User: The target is a bacterial DUF4258 domain-containing protein.

Target sequence: MAIRYTIHARYKFDLLAQHGFPIREEQVVDVLLSPDTVIPQGDRFIAQKRISERHVLRVVYRKEEEDLIVITFYPGRRERYEGAL

Starting nanobody sequence: QVQLQESGGGLVQPGGSLRLSCAASGFTFEFYEMSWVRQAPGEGREWVSSIDPDGEFTYYADSVKGRFTIARDNVKNTLYLLMDSLKSDDTAVYYCARRDGNPFSGGLDYWGQGTQVTVSS

Structure prediction before any mutation:
């Protein structure tokens, strides 16, 4: 199994860093391999995992054969995605 | 079944403002990153702005930073682009586009029909 990134997903690391929210590739991999939850949506999936006291990381991906293809990812507030805090 | 319909374009003078809207249907809007892309006559498409699925982070091309604001309303399934301080260089057809992960699409899979913005005196 390999984890591959679309061109946009690779660029997303730069966009978030410029926005002051740097995300490391190992965090994306950790969300994919050890998610808190996975939400299927058609032919794509959203893996979600807490990454700090206030945020989860949401990783949008699809499966192709044995590979995971990261489409995009974004931080989200825990209170939005984990219920009331 | 996926539909994106832009509106709000028009003719404005330099320094003017416009608000574009994009009505989305046929998919779960709040799960998708959305973008505005523009195309001037005789030129390729230029990415303008993107917004994360929950609206918390917004991204802009350098050419529009500080002048344009992207927003979304996930209750009304609508994407917006507020354009201020318009210049003649902003003259283009503006498209609302959906980000997907289709490996064959280059990253944006559905587009609206576009709305014309013309900036001239």
């Amino acid at each position: 199994m390999a984890i591959r990134y679309t061109i946009h997903a690779r660029y997303k690391f730069d966009l978030l860093a410029q926005h002051g929210f740097p995300i490391r590739e190992e965090q994306v991999v950790d969300v994919l391999l050890s998610p808190d939850t996975v939400i299927p949506q058609g032919d794509r999936f959203i893996a979600q995992k807490r990454i700090s006291e206030r945020h989860v990381l949401r990783v949008v991906y699809r499966k192709e054969e044995e590979d995971l293809i990261v489409i995009t990812f974004y931080p989200g507030r825990r209170e939005r995605y984990e219920g009331a805090l | 079944q996926v539909q994106l319909q832009e509106s709000g374009g028009g003719l404005v003078q330099p320094g003017g403002s416009l608000r574009l809207s994009c009505a989305a249907s046929g998919f779960t809007f709040e799960f998708y990153e959305m973008s505005w892309v523009r195309q001037a006559p005789g030129e390729g498409r230029e990415w303008v702005s993107s917004i994360d699925p929950d609206g918390e982070f917004t991204y802009y091309a350098d050419s529009v930073k500080g002048r344009f604001t992207i927003a979304r309303d996930n209750v009304k399934n609508t994407l917006y682009l507020l354009m201020d301080s318009l210049k003649s260089d902003d003259t283009a057809v503006y498209y609302c586009a959906r980000r997907d992960g289709n490996p064959f699409s280059g990253g944006l899979d559905y587009w609206g029909q576009g709305t014309q913005v013309t900036v001239s005196s």

All structures and binding outcomes here are computed predictions, not laboratory measurements.

With each chain numbered sequentially, what do the binder mutations Phe57Thr and Asn102Gln do?

Advisor: Predicted affinity falls. In CDR2, Phe57 lies against the target's Leu16, His19, Phe21 and Pro75, whereas threonine reaches only His19. In CDR3, either side chain at 102 only grazes the target. Neither mutation can be blamed separately, and the starting sequence remains the working design.

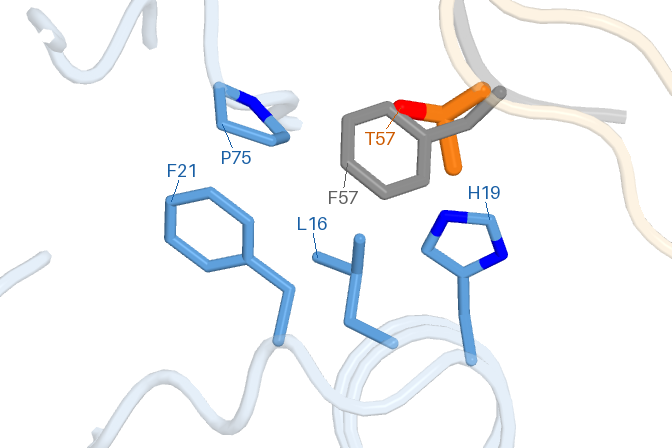
Phe57Thr is shown with the old side chain gray, the new one orange, and target Leu16, His19, Phe21 and Pro75 blue. These views use one predicted model apiece and draw its polar contacts as dashes; the text goes by what most predictions agree on, which may be fewer bonds.

User: What about Tyr59Val?

Advisor: This variant ranks worse. Tyr59 in CDR2 spans Lys12, Leu15 and His19 along a target helix. Valine touches only Leu15, so it is probably too short to cover that surface.

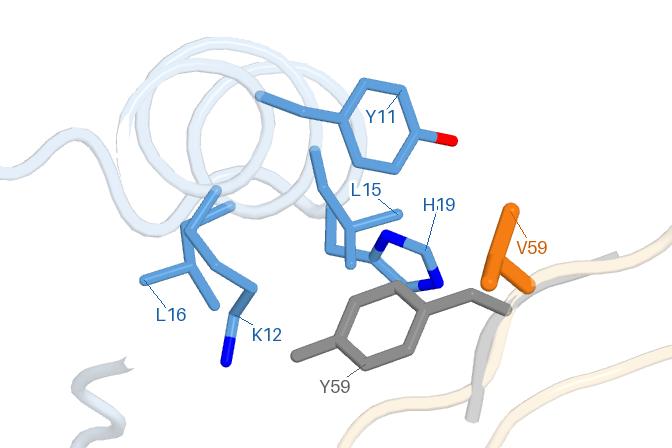
Tyr59Val is shown with target Lys12, Leu15 and His19.

User: And Tyr32Trp with Asp54Tyr?

Advisor: The modelled interaction gets weaker. Trp32 in CDR1 keeps the contact with target Arg44 and adds Gln41. In CDR2, Tyr54 still rests on target Arg80 and Tyr81, but lacks aspartate's contact with Tyr74 and hydrogen bond to Tyr81. Those losses may contribute, although binder Glu56 picks up both interactions.

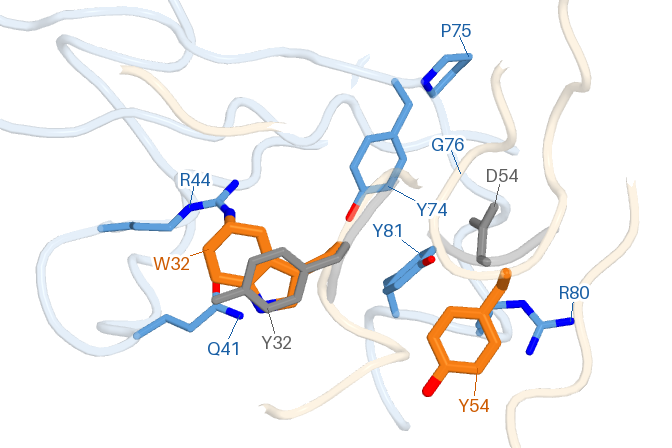
Tyr32Trp and Asp54Tyr appear with target Gln41, Arg44, Tyr74, Arg80 and Tyr81.

User: How do Phe31Tyr and Tyr32Arg fare?

Advisor: Predicted affinity is about the same, and neither is kept. In CDR1, residue 31 still touches target Gln41 but loses Ile46 and a backbone hydrogen bond to Arg44. Arg32 puts a positive charge beside that same arginine, where tyrosine had packed. These changes look unfavorable, so the contacts do not explain the tie.

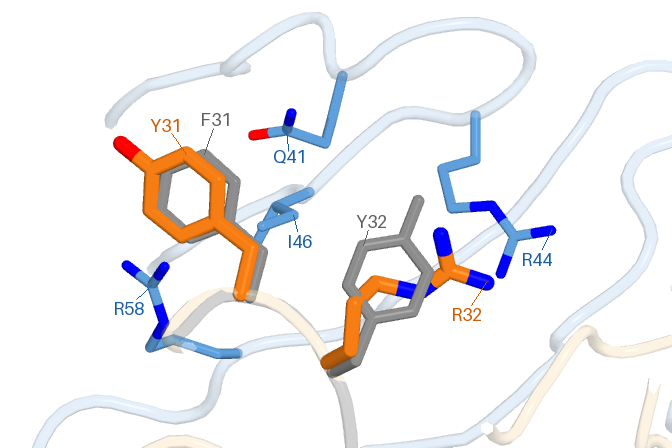
Phe31Tyr and Tyr32Arg appear with target Gln41, Arg44 and Ile46.

User: What does Phe57Tyr do?

Advisor: The ranking hardly moves, so phenylalanine stays. Tyrosine gives up target Leu16, but its similar ring still meets His19, Phe21 and Pro75.

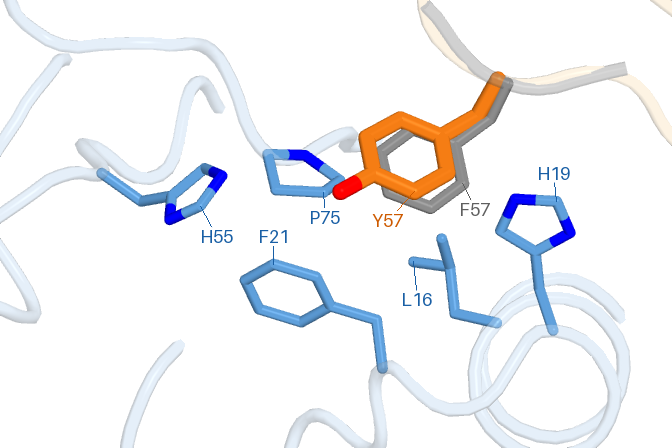
Phe57Tyr is drawn with target Leu16, His19, Phe21 and Pro75.

User: What about Arg99Val with Asn102Asp?

Advisor: Predicted affinity rises, and both CDR3 mutations enter the working design. Valine touches target His8 as arginine did, while Asp102 only skims target Thr6, Arg62 and Glu64. Elsewhere, binder Glu33 gains packing against target Thr72, and framework Trp47 against target Leu15. Both mutations make the binder more negative, which may suit a site bearing Lys12, Arg44 and Arg62, but their contributions cannot be separated.

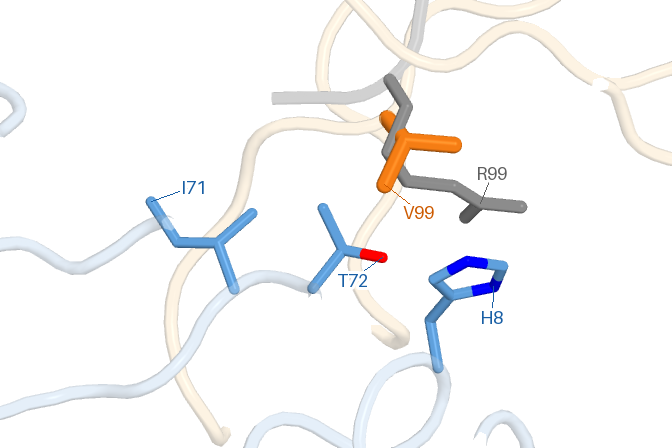
Arg99Val is shown with target His8, Ile71 and Thr72.

User: And Phe31Asp?

Advisor: The modelled interaction gets stronger, so Asp31 is carried forward. Phenylalanine leaned on target Gln41, and aspartate keeps that contact while adding a hydrogen bond, plausibly a better match for a polar amide. Other gains may help: binder Glu56 forms a salt bridge with target Arg77, binder Val99 meets target Thr72, and binder Gly106 makes a backbone hydrogen bond with target His8.

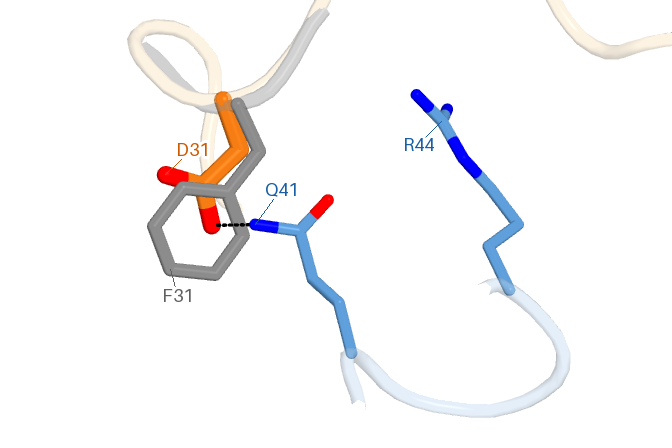
Phe31Asp is shown with target Gln41 and Arg44.

User: How do Pro103Trp and Leu108Asn compare?

Advisor: They rank about level with the working design and are left out. Pro103 only brushes target Arg62, and tryptophan finds no stable partner. Residue 108 trades a faint contact with target His8 for one with Asp43. There seems to be little to gain or lose in these CDR3 exchanges, although the backbone bond from binder Gly106 disappears.

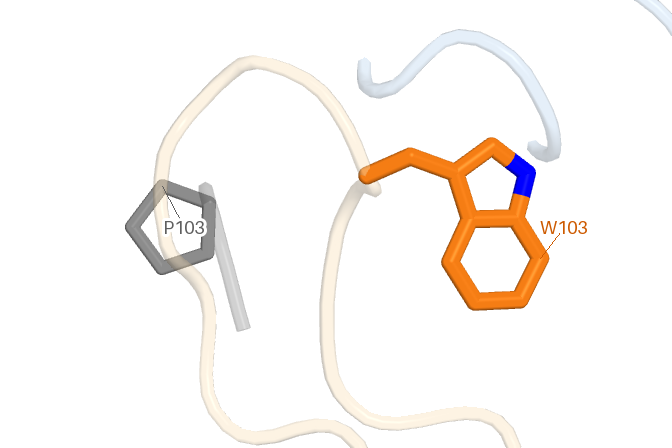
Pro103Trp is shown with the old binder laid onto the new pose and no target residue near enough to draw.

User: What happens with Tyr32Pro and Ser50Phe?

Advisor: Predicted affinity falls sharply. Proline loses tyrosine's packing against target Arg44, and the bond between binder Gly106 and target His8 goes too. In CDR2, Phe50 presses on target His8 and Leu15, where serine scarcely reached His8. Proline may distort CDR1, or the bulky ring may crowd the target helix.

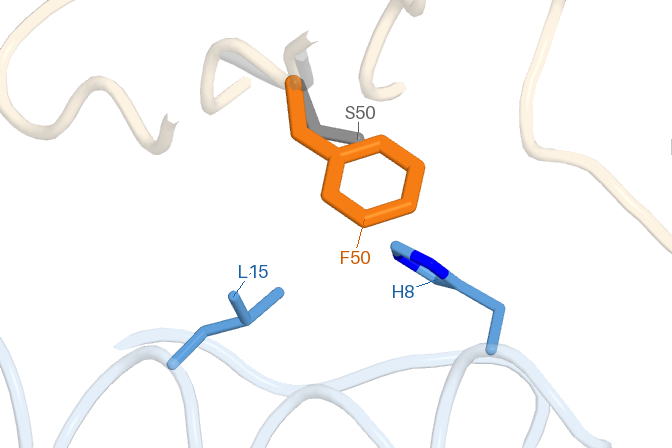
Ser50Phe is drawn with target His8 and Leu15.

User: And Val99Ile with Asp100Pro?

Advisor: The pair ranks worse. Ile99 keeps target His8 and gains a backbone hydrogen bond to Arg44, but loses Thr72. Residue 100 stays only loosely in touch with target Arg44 and Ile71. Binder Arg98 now sits near target Arg44, so removing the aspartate may leave repulsion between them less well balanced.

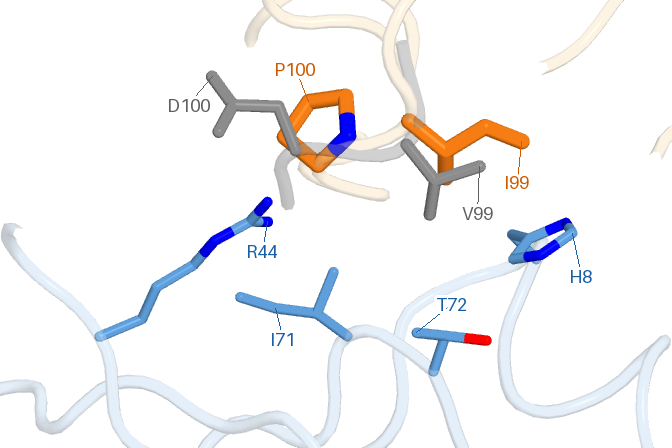
Val99Ile and Asp100Pro appear with target His8, Arg44, Ile71 and Thr72.

User: What do Glu33Ser and Asp52Val do?

Advisor: The modelled interaction gets far weaker, and the binder can no longer be placed reliably. In the working design, Glu33 in CDR1 and Asp52 in CDR2 both form salt bridges with target Lys12. Glu33 also hydrogen bonds to target His8 and Thr72, while Asp52 rests against target Tyr74. Removing both acids probably dismantles a central anchor.

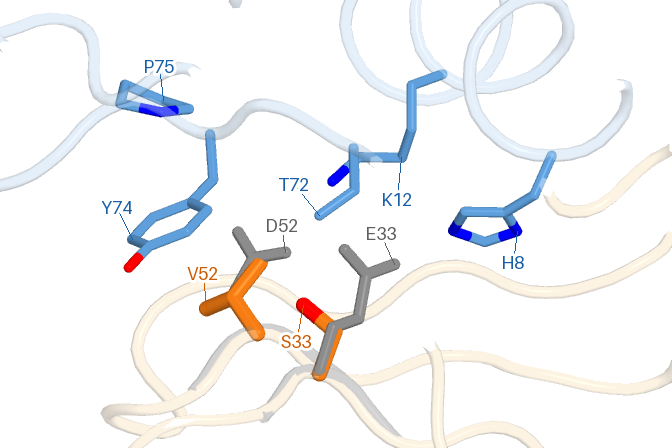
Glu33Ser and Asp52Val are laid onto the earlier design's pose, with target His8, Lys12, Thr72 and Tyr74.

User: How about Asp54Phe with Tyr59Glu?

Advisor: This variant ranks far worse. Phe54 still touches target Arg80 and Tyr81, but without aspartate's salt bridge and hydrogen bonds. Glu59 keeps target Leu15, loses Leu16 and pairs with Lys12, while binder Asp52 loses its own bridge to that lysine. The new acid may simply displace an existing partner, though either mutation could drive the drop.

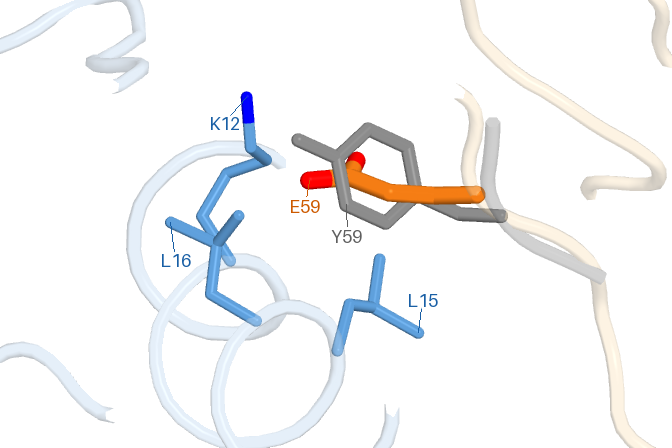
Tyr59Glu is shown with target Lys12, Leu15 and Leu16.

User: What about Gly101Met and Leu108Phe?

Advisor: Predicted affinity rises sharply, and both join the working design. Gly101 offered a backbone hydrogen bond to target Arg62, whereas methionine lays a long, flexible side chain across Arg62, Glu64 and Ile69 on the target's strands. Phe108 settles against target His8, which leucine hardly reached. Binder Ser105 also gains a backbone hydrogen bond with target Ile7. Fuller CDR3 packing is a likely explanation, with the credit going to the pair.

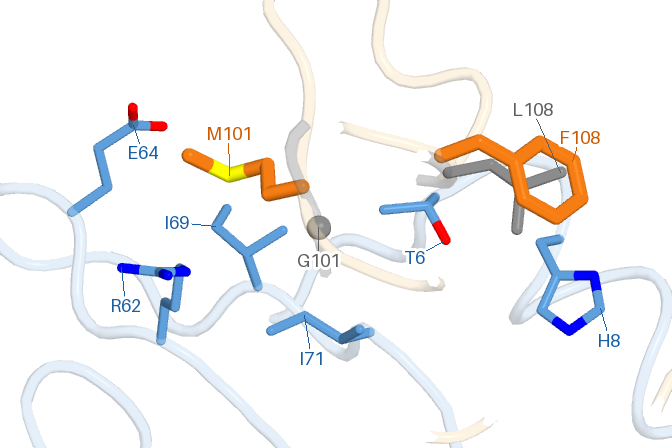
Gly101Met and Leu108Phe appear with target His8, Arg62, Glu64 and Ile69.

User: And Met101Leu?

Advisor: The modelled interaction is essentially unchanged, and methionine stays. Leucine retains target Arg62 and Ile69 but not Glu64, and binder Asp100 loses a salt bridge to target Arg44. Either hydrophobic side chain appears to serve here.

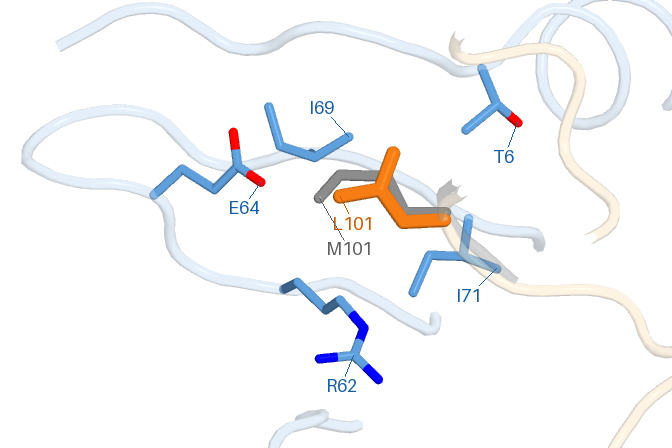
Met101Leu is drawn with target Arg62, Glu64 and Ile69.

User: What does Phe57Ser do?

Advisor: Predicted affinity holds about steady, so the working design keeps Phe57. Serine gives up target Leu16, Phe21 and Pro75 but hydrogen bonds to His19, which binder Tyr59 now touches too. These gains may compensate, and the ring is evidently dispensable in this setting.

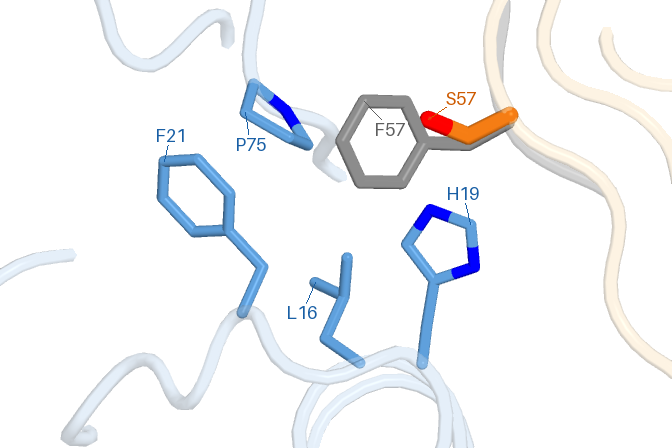
Phe57Ser is shown with target Leu16, His19, Phe21 and Pro75.

User: How do Phe57Gln and Ser105Ala fare?

Advisor: Together they rank far worse. Of phenylalanine's target partners, glutamine keeps only Pro75. Ala105 loses the backbone bond to target Ile7, and binder Gly106 and Phe108 both let go of target His8. Since position 57 tolerates serine, disruption of CDR3 is a plausible cause, though glutamine may also contribute.

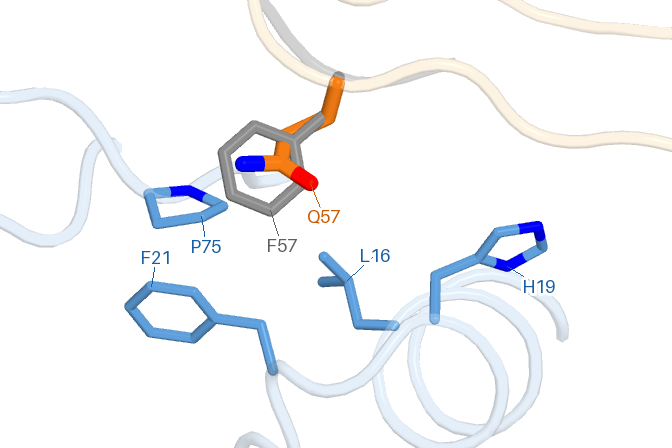
Phe57Gln is drawn with target Leu16, His19, Phe21 and Pro75.

User: What happens with Ser50Pro and Asp52Lys?

Advisor: Predicted affinity falls steeply, leaving no trustworthy pose from which to read new contacts. Lysine puts a positive charge where Asp52 paired with target Lys12, which would be expected to repel it. Ser50 had little target contact, but proline there could deform the binder's backbone.

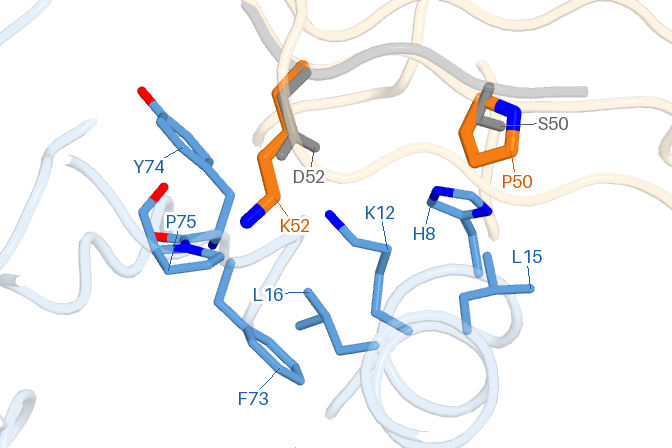
Ser50Pro and Asp52Lys are laid onto the earlier design's pose, with target His8, Lys12, Leu15 and Tyr74.

User: And Asp52Leu with Phe57Tyr?

Advisor: The modelled interaction gets weaker. Leucine keeps target Tyr74 but cannot form a salt bridge with Lys12. Tyr57 gives up phenylalanine's packing and merely skirts target Pro75 and Arg77, while binder Tyr59 shifts from target Lys12 and Leu15 to His19. Phe57Tyr alone is neutral in the starting design, which points tentatively to the lost acid.

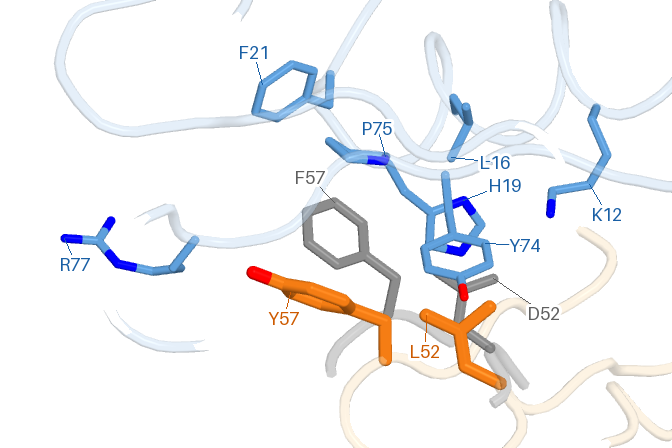
Asp52Leu and Phe57Tyr appear with target Lys12, His19, Tyr74, Pro75 and Arg77.

User: Which design ranks best overall?

Advisor: The working design carrying Phe31Asp, Arg99Val, Gly101Met, Asn102Asp and Leu108Phe does. It ranks far better than the start, and its interface is predicted with confidence.

Its sequence is: QVQLQESGGGLVQPGGSLRLSCAASGFTFEDYEMSWVRQAPGEGREWVSSIDPDGEFTYYADSVKGRFTIARDNVKNTLYLLMDSLKSDDTAVYYCARVDMDPFSGGFDYWGQGTQVTVSS

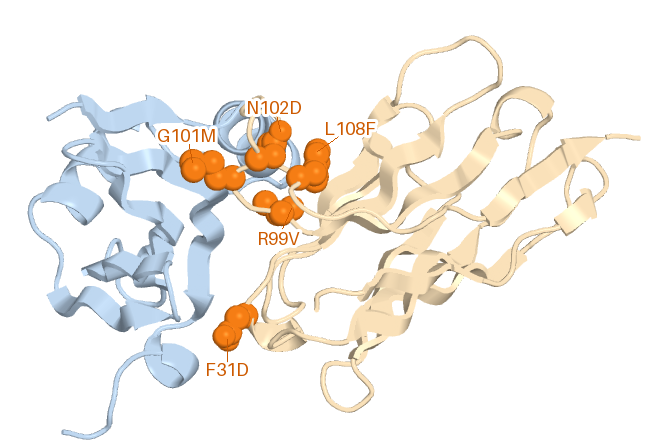
The final complex is shown with the target pale blue, the binder pale orange, and side chains that differ from the start as orange spheres.

User: What does this target want from a binder?

Advisor: The predictions favor acids at binder positions 33 and 52, both paired with target Lys12. They also favor aspartate at 31, hydrogen bonding to target Gln41, and probably at 54, beside target Arg80 and Tyr81. Tyrosine at 59 covers the target helix, and an aromatic ring at 32 fits against target Arg44, though it is not essential. Position 57 accepts phenylalanine, tyrosine or serine.

In CDR3, the favored combinations are valine at 99 with aspartate at 102, and methionine or leucine at 101 with phenylalanine at 108. These put hydrophobic side chains against target His8, Arg62 and Ile69, alongside backbone bonds from binder Ser105 and Gly106 to target Ile7 and His8.

The predictions argue against removing or reversing the charges around target Lys12, and against shortening binder Tyr59 to valine. Aromatics at 54, alanine at 105, phenylalanine at 50, and proline at 32, 50 or 100 also look risky, although each appears only alongside another mutation.